The target is a DUF6287 domain-containing protein from Streptococcus, possibly just one domain of it.

Target sequence: MASEQTSSGDLNIDQILNGDYTSLAGTWKNGRGQTFEFSDEGMLEGMNISSPRESSYGTVTLACGAANGAPGGFAIEVYPTGVKNPKGDHSDSSQTRLIAGQQFIDFPAEAYYYRE

Starting antibody Fv: VH: QVQLQQSGAELAKPGASVNLSCKASGYTLPNTADHWVKQRPGQGLEWIGYINIDNGYTSYNQQFKDKATLTADKSSSTAYMQLSRLTYEDSSVYYCARHTWDPEDFFSGMDVWGTGTTVTVSS VL: DVLMTQIPLSLPVSLGDQASISCRSSQNLLNLYGFNYIEWYLQKPGQSPKLLIYKLFTRASGVPDRFSGSGSGTDFTLKISRVEAEDLGVYYCFQLSQPPFTFGSGTKLEIK

Computed backbone of the complex, before any changes:
Amino acid sequence: MASEQTSSGDLNIDQILNGDYTSLAGTWKNGRGQTFEFSDEGMLEGMNISSPRESSYGTVTLACGAANGAPGGFAIEVYPTGVKNPKGDHSDSSQTRLIAGQQFIDFPAEAYYYRE
Amino acid sequence: QVQLQQSGAELAKPGASVNLSCKASGYTLPNTADHWVKQRPGQGLEWIGYINIDNGYTSYNQQFKDKATLTADKSSSTAYMQLSRLTYEDSSVYYCARHTWDPEDFFSGMDVWGTGTTVTVSS
Amino acid sequence: DVLMTQIPLSLPVSLGDQASISCRSSQNLLNLYGFNYIEWYLQKPGQSPKLLIYKLFTRASGVPDRFSGSGSGTDFTLKISRVEAEDLGVYYCFQLSQPPFTFGSGTKLEIK
């Protein structure tokens, strides 16, 4: 019997799709030492997060750009546990993780961000 | 489609000021930056600065900080640039350009340009 | 300020040639998240600049696939695989990583 599951490490995809980014809160770090530091409200300082879109394989893509409209936009793709990048996945899919990109490809393992 | 309409040519004397405008028409996205670019005859492009149309935030090239003042009218989607204390070196074509925030592409470059406003400083 | 040095200043070609234009920044342009924000523009005589490439390698709408951008850090290249008459003009690189944003000096693509 299927049951609704909630884990402490999982993101709330439905909330994210509705523009509630609070489940992203905290610090995420990749293997290159780069970080995302989301506020308790799920916001990045000086950034505008918008346009959440669900993929056919269970991720959500977010548009990120400077709040002042300056250049530098990119996308964040949010991976719940167990969901893999269909273009090839070198991450630890037993964990929730993020990827940032200007296009989505097969990323190396060190590119993925995990909760600290 | 976004199009930028720039104000007409300006003829001014040294020491005067001129005001240039750049009005967007058609579909526009919120939180866009309006960039201003200078080009002297036969020379390259120089970035002056930008203004965020929605919130009025500005960023300037230091070389133009005392020359140019950027303002905007959000309700008409119009950006303005005042050039002050004109000298002969200010004789140029001045372009405005904006990037389009496309949800499919998340961000584009300066893909919409005005046709330029020629400013001629002469005595 | 970041200086963008374009090489060459003038690039004479025959139609159908491959062309390569180099742009070098005075400092590393990778941002906090590891991206370069480099754009390429073409300006034909009497016209406004036209966006060709943004985000280093993404072609703007309507730009033919004979145009490609590449590079990383400090060295950036625009390639045209097969030059056509409509490609002639002055090419500018533009960096958007560090204010003040800066254009390169320009490269004139012209017939031999």

The site centers on the target's loop from Asn68 to Gly73, flanked by strand residues such as Ala63 and Phe74 and by the stretch from Ala100 to Gln103. All structures and binding outcomes here come from a prediction model, with nothing measured experimentally.

Numbering is sequential along each chain rather than by an antibody scheme. Antibody residues are marked heavy or light, and the rest belong to the target. Each design is compared with the parent sequence, the best so far.

## Design 1: light 32

The substitution is light leucine 32 to lysine, in CDR-L1, where leucine only grazes Gln34. The calculation favors it, and it enters the parent sequence. Lysine grazes Gln34 too, so the contacts do not explain the gain.

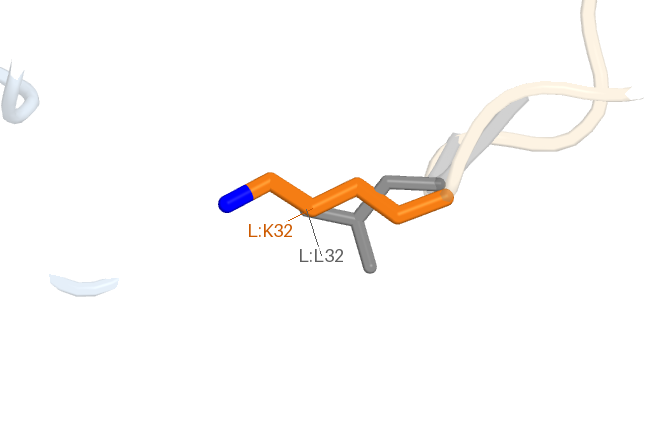
Light leucine 32 to lysine, with the old side chain gray and the new one orange; target residues, blue in these close-ups, are too distant to appear. In every panel, a dashed line is a polar contact in that particular model; the description keeps to bonds found in a majority of the models.

## Design 2: heavy 108

Heavy serine 108, a CDR-H3 residue without stable target contact, changes to aspartate. This is predicted to strengthen binding and is kept. Aspartate hydrogen bonds to the backbone of Gly72 and Gly73, while heavy Trp101 gains contact with Gly73. Glycines leave their backbone accessible, which probably suits a carboxylate.

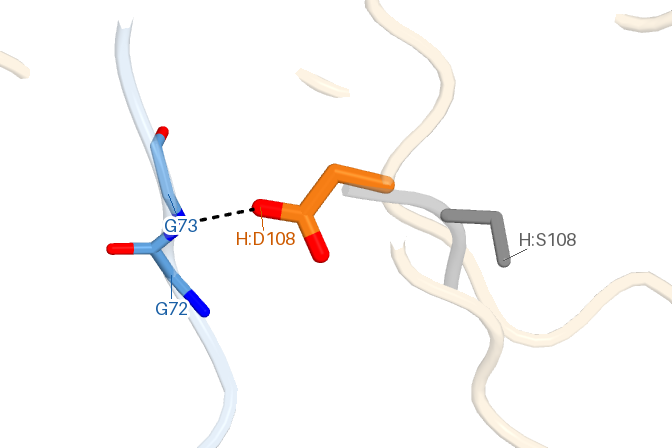
Heavy serine 108 to aspartate, with Gly72 and Gly73.

## Design 3: heavy 106, light 37

This design combines heavy phenylalanine 106 to histidine with light tyrosine 37 to threonine. The phenylalanine rests on Ala75, while the tyrosine lies against Gly72, Gly73 and Gln102 and hydrogen bonds to the glycines' backbone.

The modelled interface deteriorates, so the parent sequence stands. Histidine makes no lasting contact, threonine only hydrogen bonds to Gln102, and light Phe35 loses Ala100. Either substitution could be responsible.

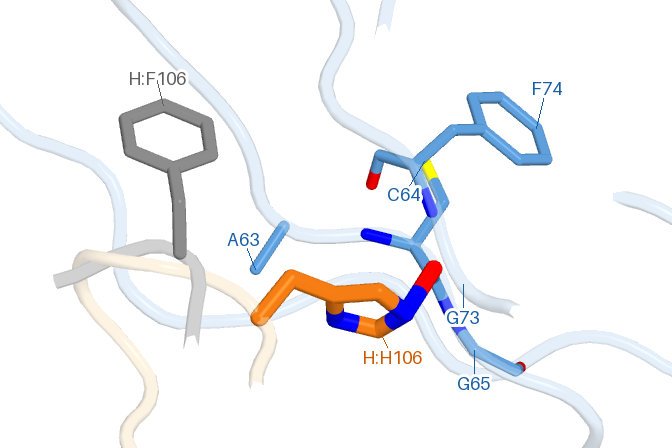
Heavy phenylalanine 106 to histidine, with the old binder overlaid on the new pose, near Ala63, Gly73 and Phe74.

## Design 4: light 35

Light phenylalanine 35 to valine replaces a CDR-L1 ring touching Phe74, Ala100, Gly101 and Gln102. The design is inferior by the score and is dropped. Valine keeps those contacts except Gly101, suggesting that it fills the space less well in this version of the loop.

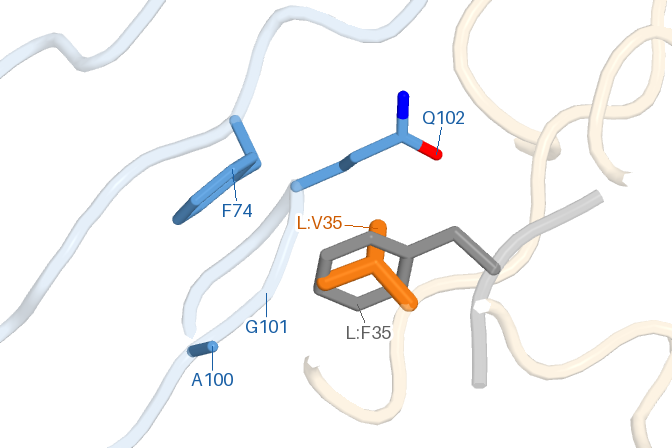
Light phenylalanine 35 to valine, with Phe74 and Ala100 through Gln102.

## Design 5: heavy 33 and 57

Heavy alanine 33 to threonine in CDR-H1 comes with heavy tyrosine 57 to aspartate in CDR-H2. The alanine has no regular partner, and the tyrosine leans on Asn68.

By the model, this design is more likely to bind, and both substitutions carry forward. Threonine packs against Gly69, while aspartate only brushes Asn68. The tyrosine's contact seems dispensable, though neither change can be credited alone.

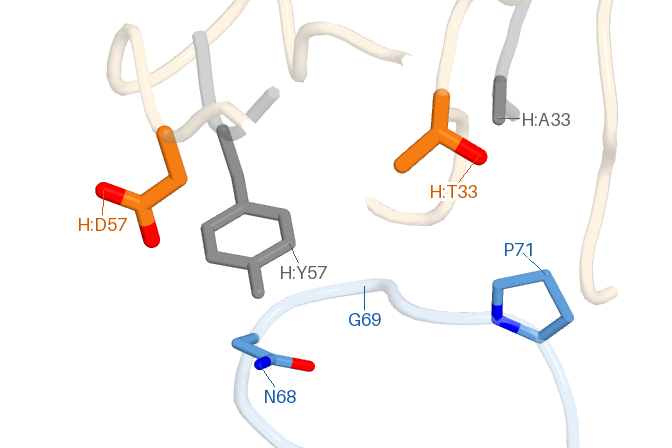
Heavy alanine 33 to threonine and heavy tyrosine 57 to aspartate, with Asn68, Gly69 and Pro71.

## Design 6: light 34

Light glycine 34, in marginal contact with the target's Gln34, changes to asparagine. The calculation disfavors this, and glycine stays. Asparagine adds a hydrogen bond to Gln34, so contacts do not account for the result. Perhaps the loop, with its present neighbors, benefits from glycine's flexibility.

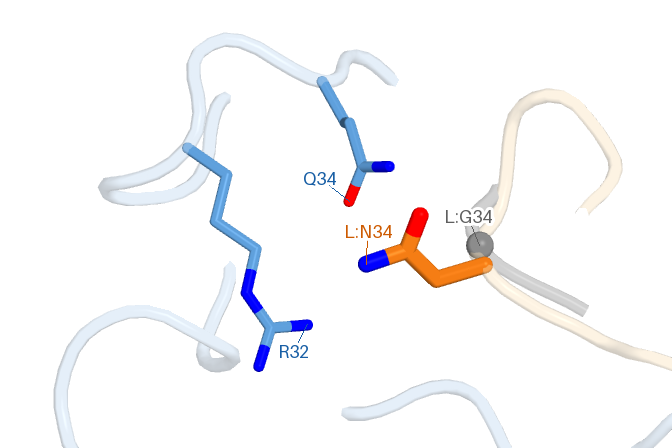
Light glycine 34 to asparagine, with the target's Arg32 and Gln34.

## Design 7: light 58 and 101

Here light threonine 58 to asparagine in CDR-L2 accompanies light phenylalanine 101 to tyrosine in CDR-L3. The threonine has no persistent contact, and the phenylalanine sits against Pro71.

The modelled interface improves, and both are retained. Tyrosine preserves the ring against Pro71, and asparagine finds no steady partner. Elsewhere, heavy Trp101 reaches Phe74 and heavy Asp108 reaches Pro71, though light Asn36 loses its backbone hydrogen bond to Gln102. The benefit may be indirect.

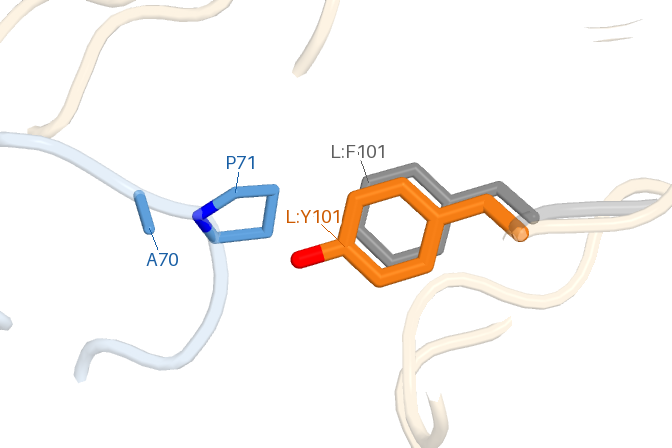
Light phenylalanine 101 to tyrosine, with Ala70 and Pro71.

## Design 8: heavy 106

Heavy phenylalanine 106, now covering Thr61, Ala63 and Ala75, changes to aspartate. This is predicted to weaken binding and is discarded. Aspartate merely skims Phe74 and Ala75, and heavy Trp101 loses Phe74. This largely nonpolar patch probably prefers a hydrophobic ring to a short, charged side chain.

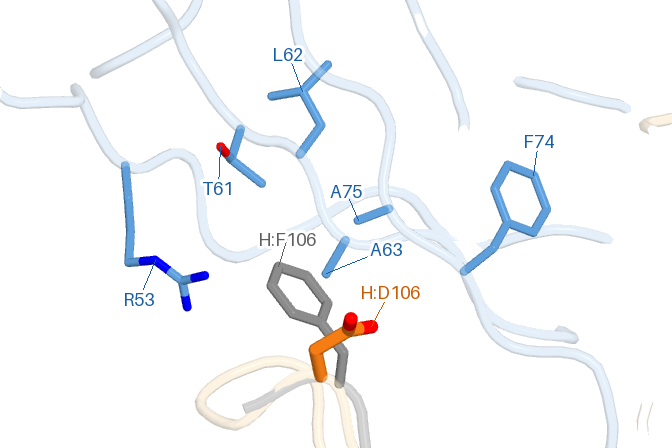
Heavy phenylalanine 106 to aspartate, with Thr61, Ala63, Phe74 and Ala75.

## Design 9: heavy 103

Heavy proline 103 to alanine alters a CDR-H3 residue in faint contact with Ser50, Ser51 and Ala63. The design is far inferior by the score, so proline remains. Alanine makes the same faint contacts, but heavy Thr33 loses Gly69 and heavy His35 loses Pro71. Proline restricts the backbone and may hold CDR-H3 in a shape that seats the wider interface.

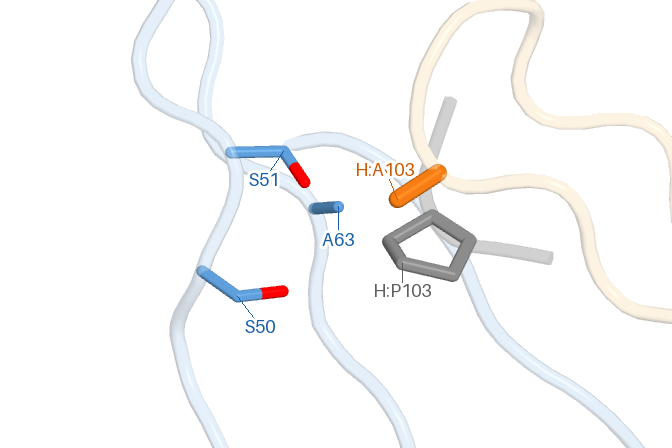
Heavy proline 103 to alanine, with Ser50, Ser51 and Ala63.

## Design 10: heavy 50

Heavy tyrosine 50 to leucine replaces a CDR-H2 side chain that hydrogen bonds to Asn68 and rests on Ala70. The model finds this much less likely to bind, and it is set aside. Leucine holds neither contact, and heavy Asp108 loses Pro71. Leucine probably lacks the reach and flat face needed here.

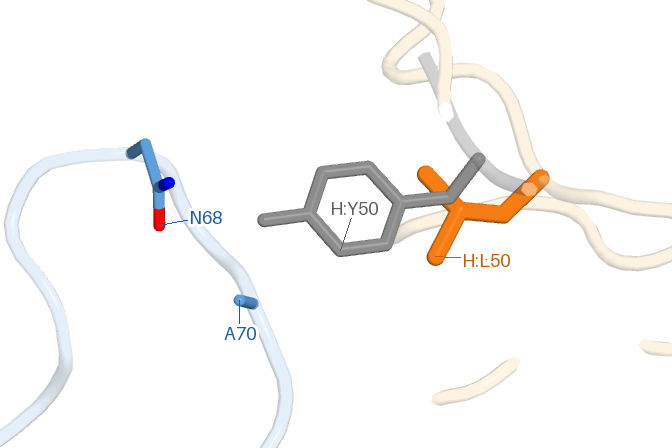
Heavy tyrosine 50 to leucine, with Asn68 and Ala70.

## Design 11: heavy 50, light 35

Heavy tyrosine 50 to leucine is paired with light phenylalanine 35 to histidine. The tyrosine engages Asn68 and Ala70, and the phenylalanine touches Phe74 and Ala100 through Gln102.

The pair is disfavored by the calculation and not adopted. Leucine again lacks stable contact. Histidine loses Gly101 but hydrogen bonds to the backbone of Ala100. The setback is smaller than with leucine alone, so histidine may partly compensate.

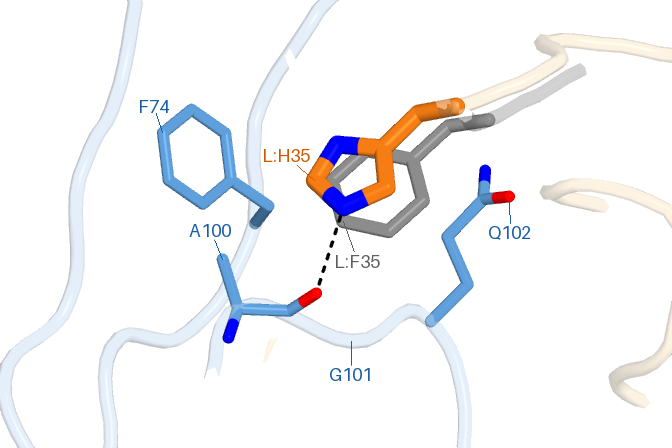
Light phenylalanine 35 to histidine, with Phe74 and Ala100 through Gln102.

## Design 12: heavy 101

Heavy tryptophan 101, spanning Ala63, Cys64, Gly65, Gly73 and Phe74, changes to threonine. The modelled interface deteriorates, and tryptophan is kept. Threonine maintains none of these contacts, although new hydrogen bonds form elsewhere, including heavy Asn31 to Asn48. These mostly small target residues probably leave a flat surface that a broad indole covers well.

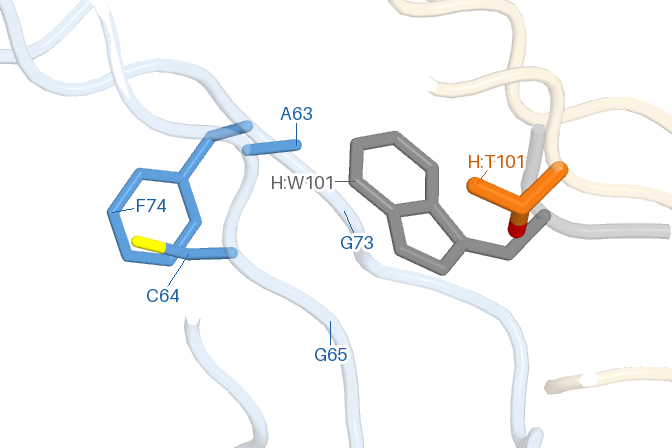
Heavy tryptophan 101 to threonine, with Ala63 through Gly65, Gly73 and Phe74.

## Design 13: heavy 103

The substitution is heavy proline 103 to leucine, where proline lightly touches Ser50, Ser51 and Ala63. It is predicted to weaken binding greatly and is rejected.

Leucine packs against Leu62, Ala63 and Ala75, but its neighbors lose contacts: heavy Trp101 with Phe74, heavy Glu104 with Ser51, and heavy Phe106 with Thr61. Together with the alanine result, this suggests that loop shape matters more here than added packing.

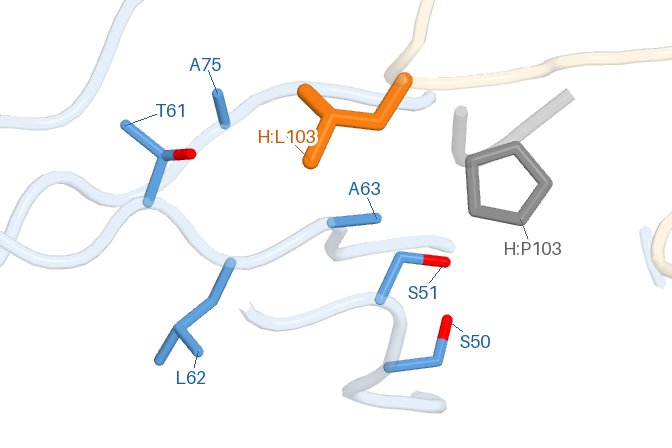
Heavy proline 103 to leucine, with Ser50, Ser51, Leu62, Ala63 and Ala75.

## Design 14: heavy 34 and 105, light 34 and 35

The substitutions are heavy aspartate 34 to isoleucine, heavy aspartate 105 to threonine, light glycine 34 to asparagine and light phenylalanine 35 to valine. Neither aspartate has a steady target contact. The glycine grazes Gln34, and the phenylalanine touches Phe74 and Ala100 through Gln102.

The design is superior by the score and becomes the parent sequence. Light Asn34 hydrogen bonds to Arg32 and the backbone of Ala100, while light Val35 packs against Gly101 and Gln102. The new heavy residues still lack stable contacts, but heavy Pro103 gains a backbone hydrogen bond to Arg53, and heavy Phe106 reaches Arg53 and Phe74. Heavy Tyr50 loses its bond to Asn68, and heavy Asp108 loses Pro71.

Both light substitutions were disfavored singly in earlier parent sequences. Valine may make room for asparagine, or the heavy substitutions may supply the gain.

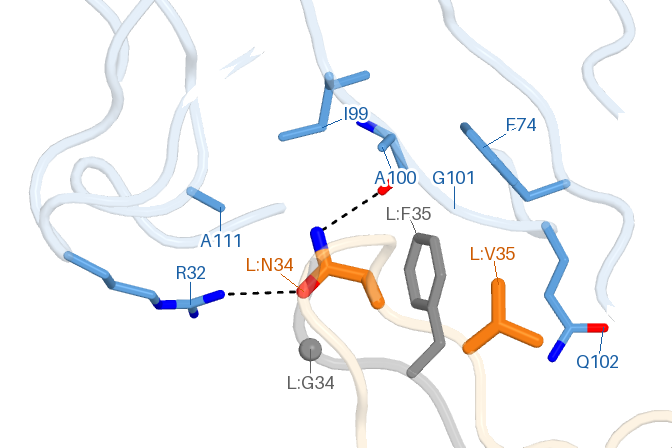
Light phenylalanine 35 to valine and light glycine 34 to asparagine, with Arg32, Phe74 and Ala100 through Gln102.

## Design 15: heavy 52

Heavy asparagine 52 to tyrosine replaces a CDR-H2 residue hydrogen bonded to the backbone of Asn68. Predicted binding is essentially unchanged, and the parent sequence stands. Tyrosine packs against Asn68 instead, and heavy Phe106 gains Leu62, apparently an even trade.

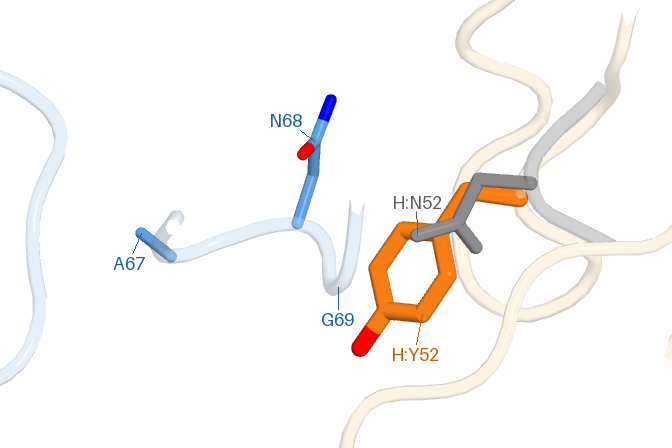
Heavy asparagine 52 to tyrosine, with Ala67, Asn68 and Gly69.

## Design 16: heavy 50 and 99

Heavy tyrosine 50 to phenylalanine joins heavy histidine 99 to leucine in CDR-H3. The old residues touch Ala70 and Pro71, respectively.

The design is less likely to bind, by the model, and is not kept. Both contacts survive, but heavy Asp108 loses packing with Gly72, light Lys55 loses packing with Gln102, and light Lys32 loses its hydrogen bond to the backbone of Thr35. Removing either polar group might shift the fit.

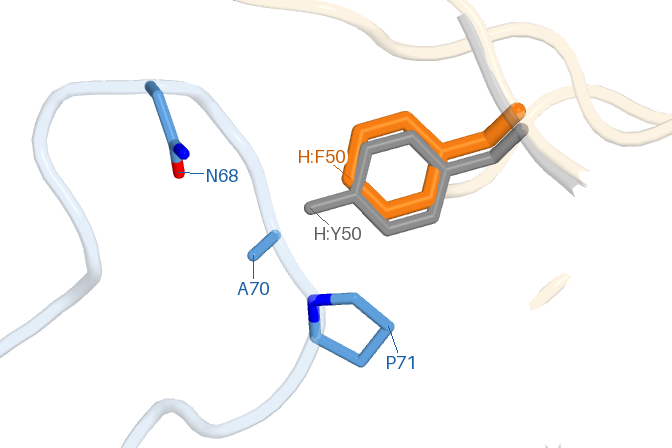
Heavy tyrosine 50 to phenylalanine, with Asn68, Ala70 and Pro71.

## What the target wants

Design 14 is the best overall. It is far superior to the start by the score, and its interface is confidently predicted.

Final sequence: VH: QVQLQQSGAELAKPGASVNLSCKASGYTLPNTTIHWVKQRPGQGLEWIGYINIDNGDTSYNQQFKDKATLTADKSSSTAYMQLSRLTYEDSSVYYCARHTWDPETFFDGMDVWGTGTTVTVSS VL: DVLMTQIPLSLPVSLGDQASISCRSSQNLLNKYNVNYIEWYLQKPGQSPKLLIYKLFNRASGVPDRFSGSGSGTDFTLKISRVEAEDLGVYYCFQLSQPPYTFGSGTKLEIK

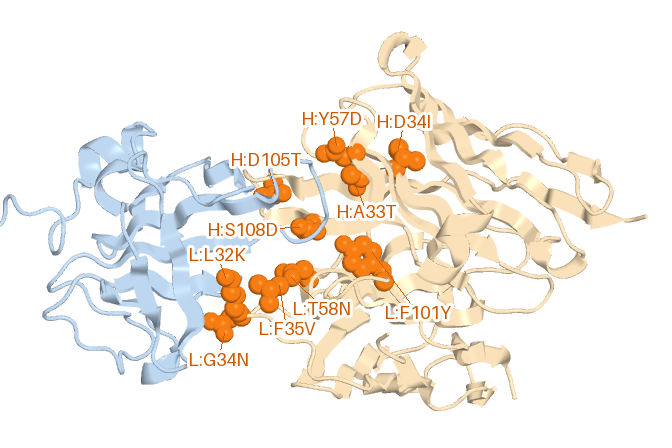
The final complex, with the target pale blue, the binder pale orange, and side chains that differ from the start as orange spheres.

The predictions favor large aromatics over the target's small residues: heavy Trp101 across Ala63 to Gly65 and Gly73, heavy Phe106 over Thr61, Ala63 and Ala75, and heavy Tyr50 on Ala70. Pro71 is surrounded by heavy His35 and His99 and light Leu96 and Tyr101. The backbone of Gly72 and Gly73 suits hydrogen bonding partners, here heavy Asp108 and light Tyr37.

At the edge, the calculation favors light Lys32, which ends up hydrogen bonded to Thr35 and Tyr113, while light Tyr33 lies on Phe36 and Phe74. Light Asn34 and Val35 are favored only in combination, alongside the heavy 34 and 105 substitutions.

The predictions argue against small polar residues at heavy 101 and 106, leucine at heavy 50, and replacing heavy Pro103, which appears to shape CDR-H3 despite touching the target so little.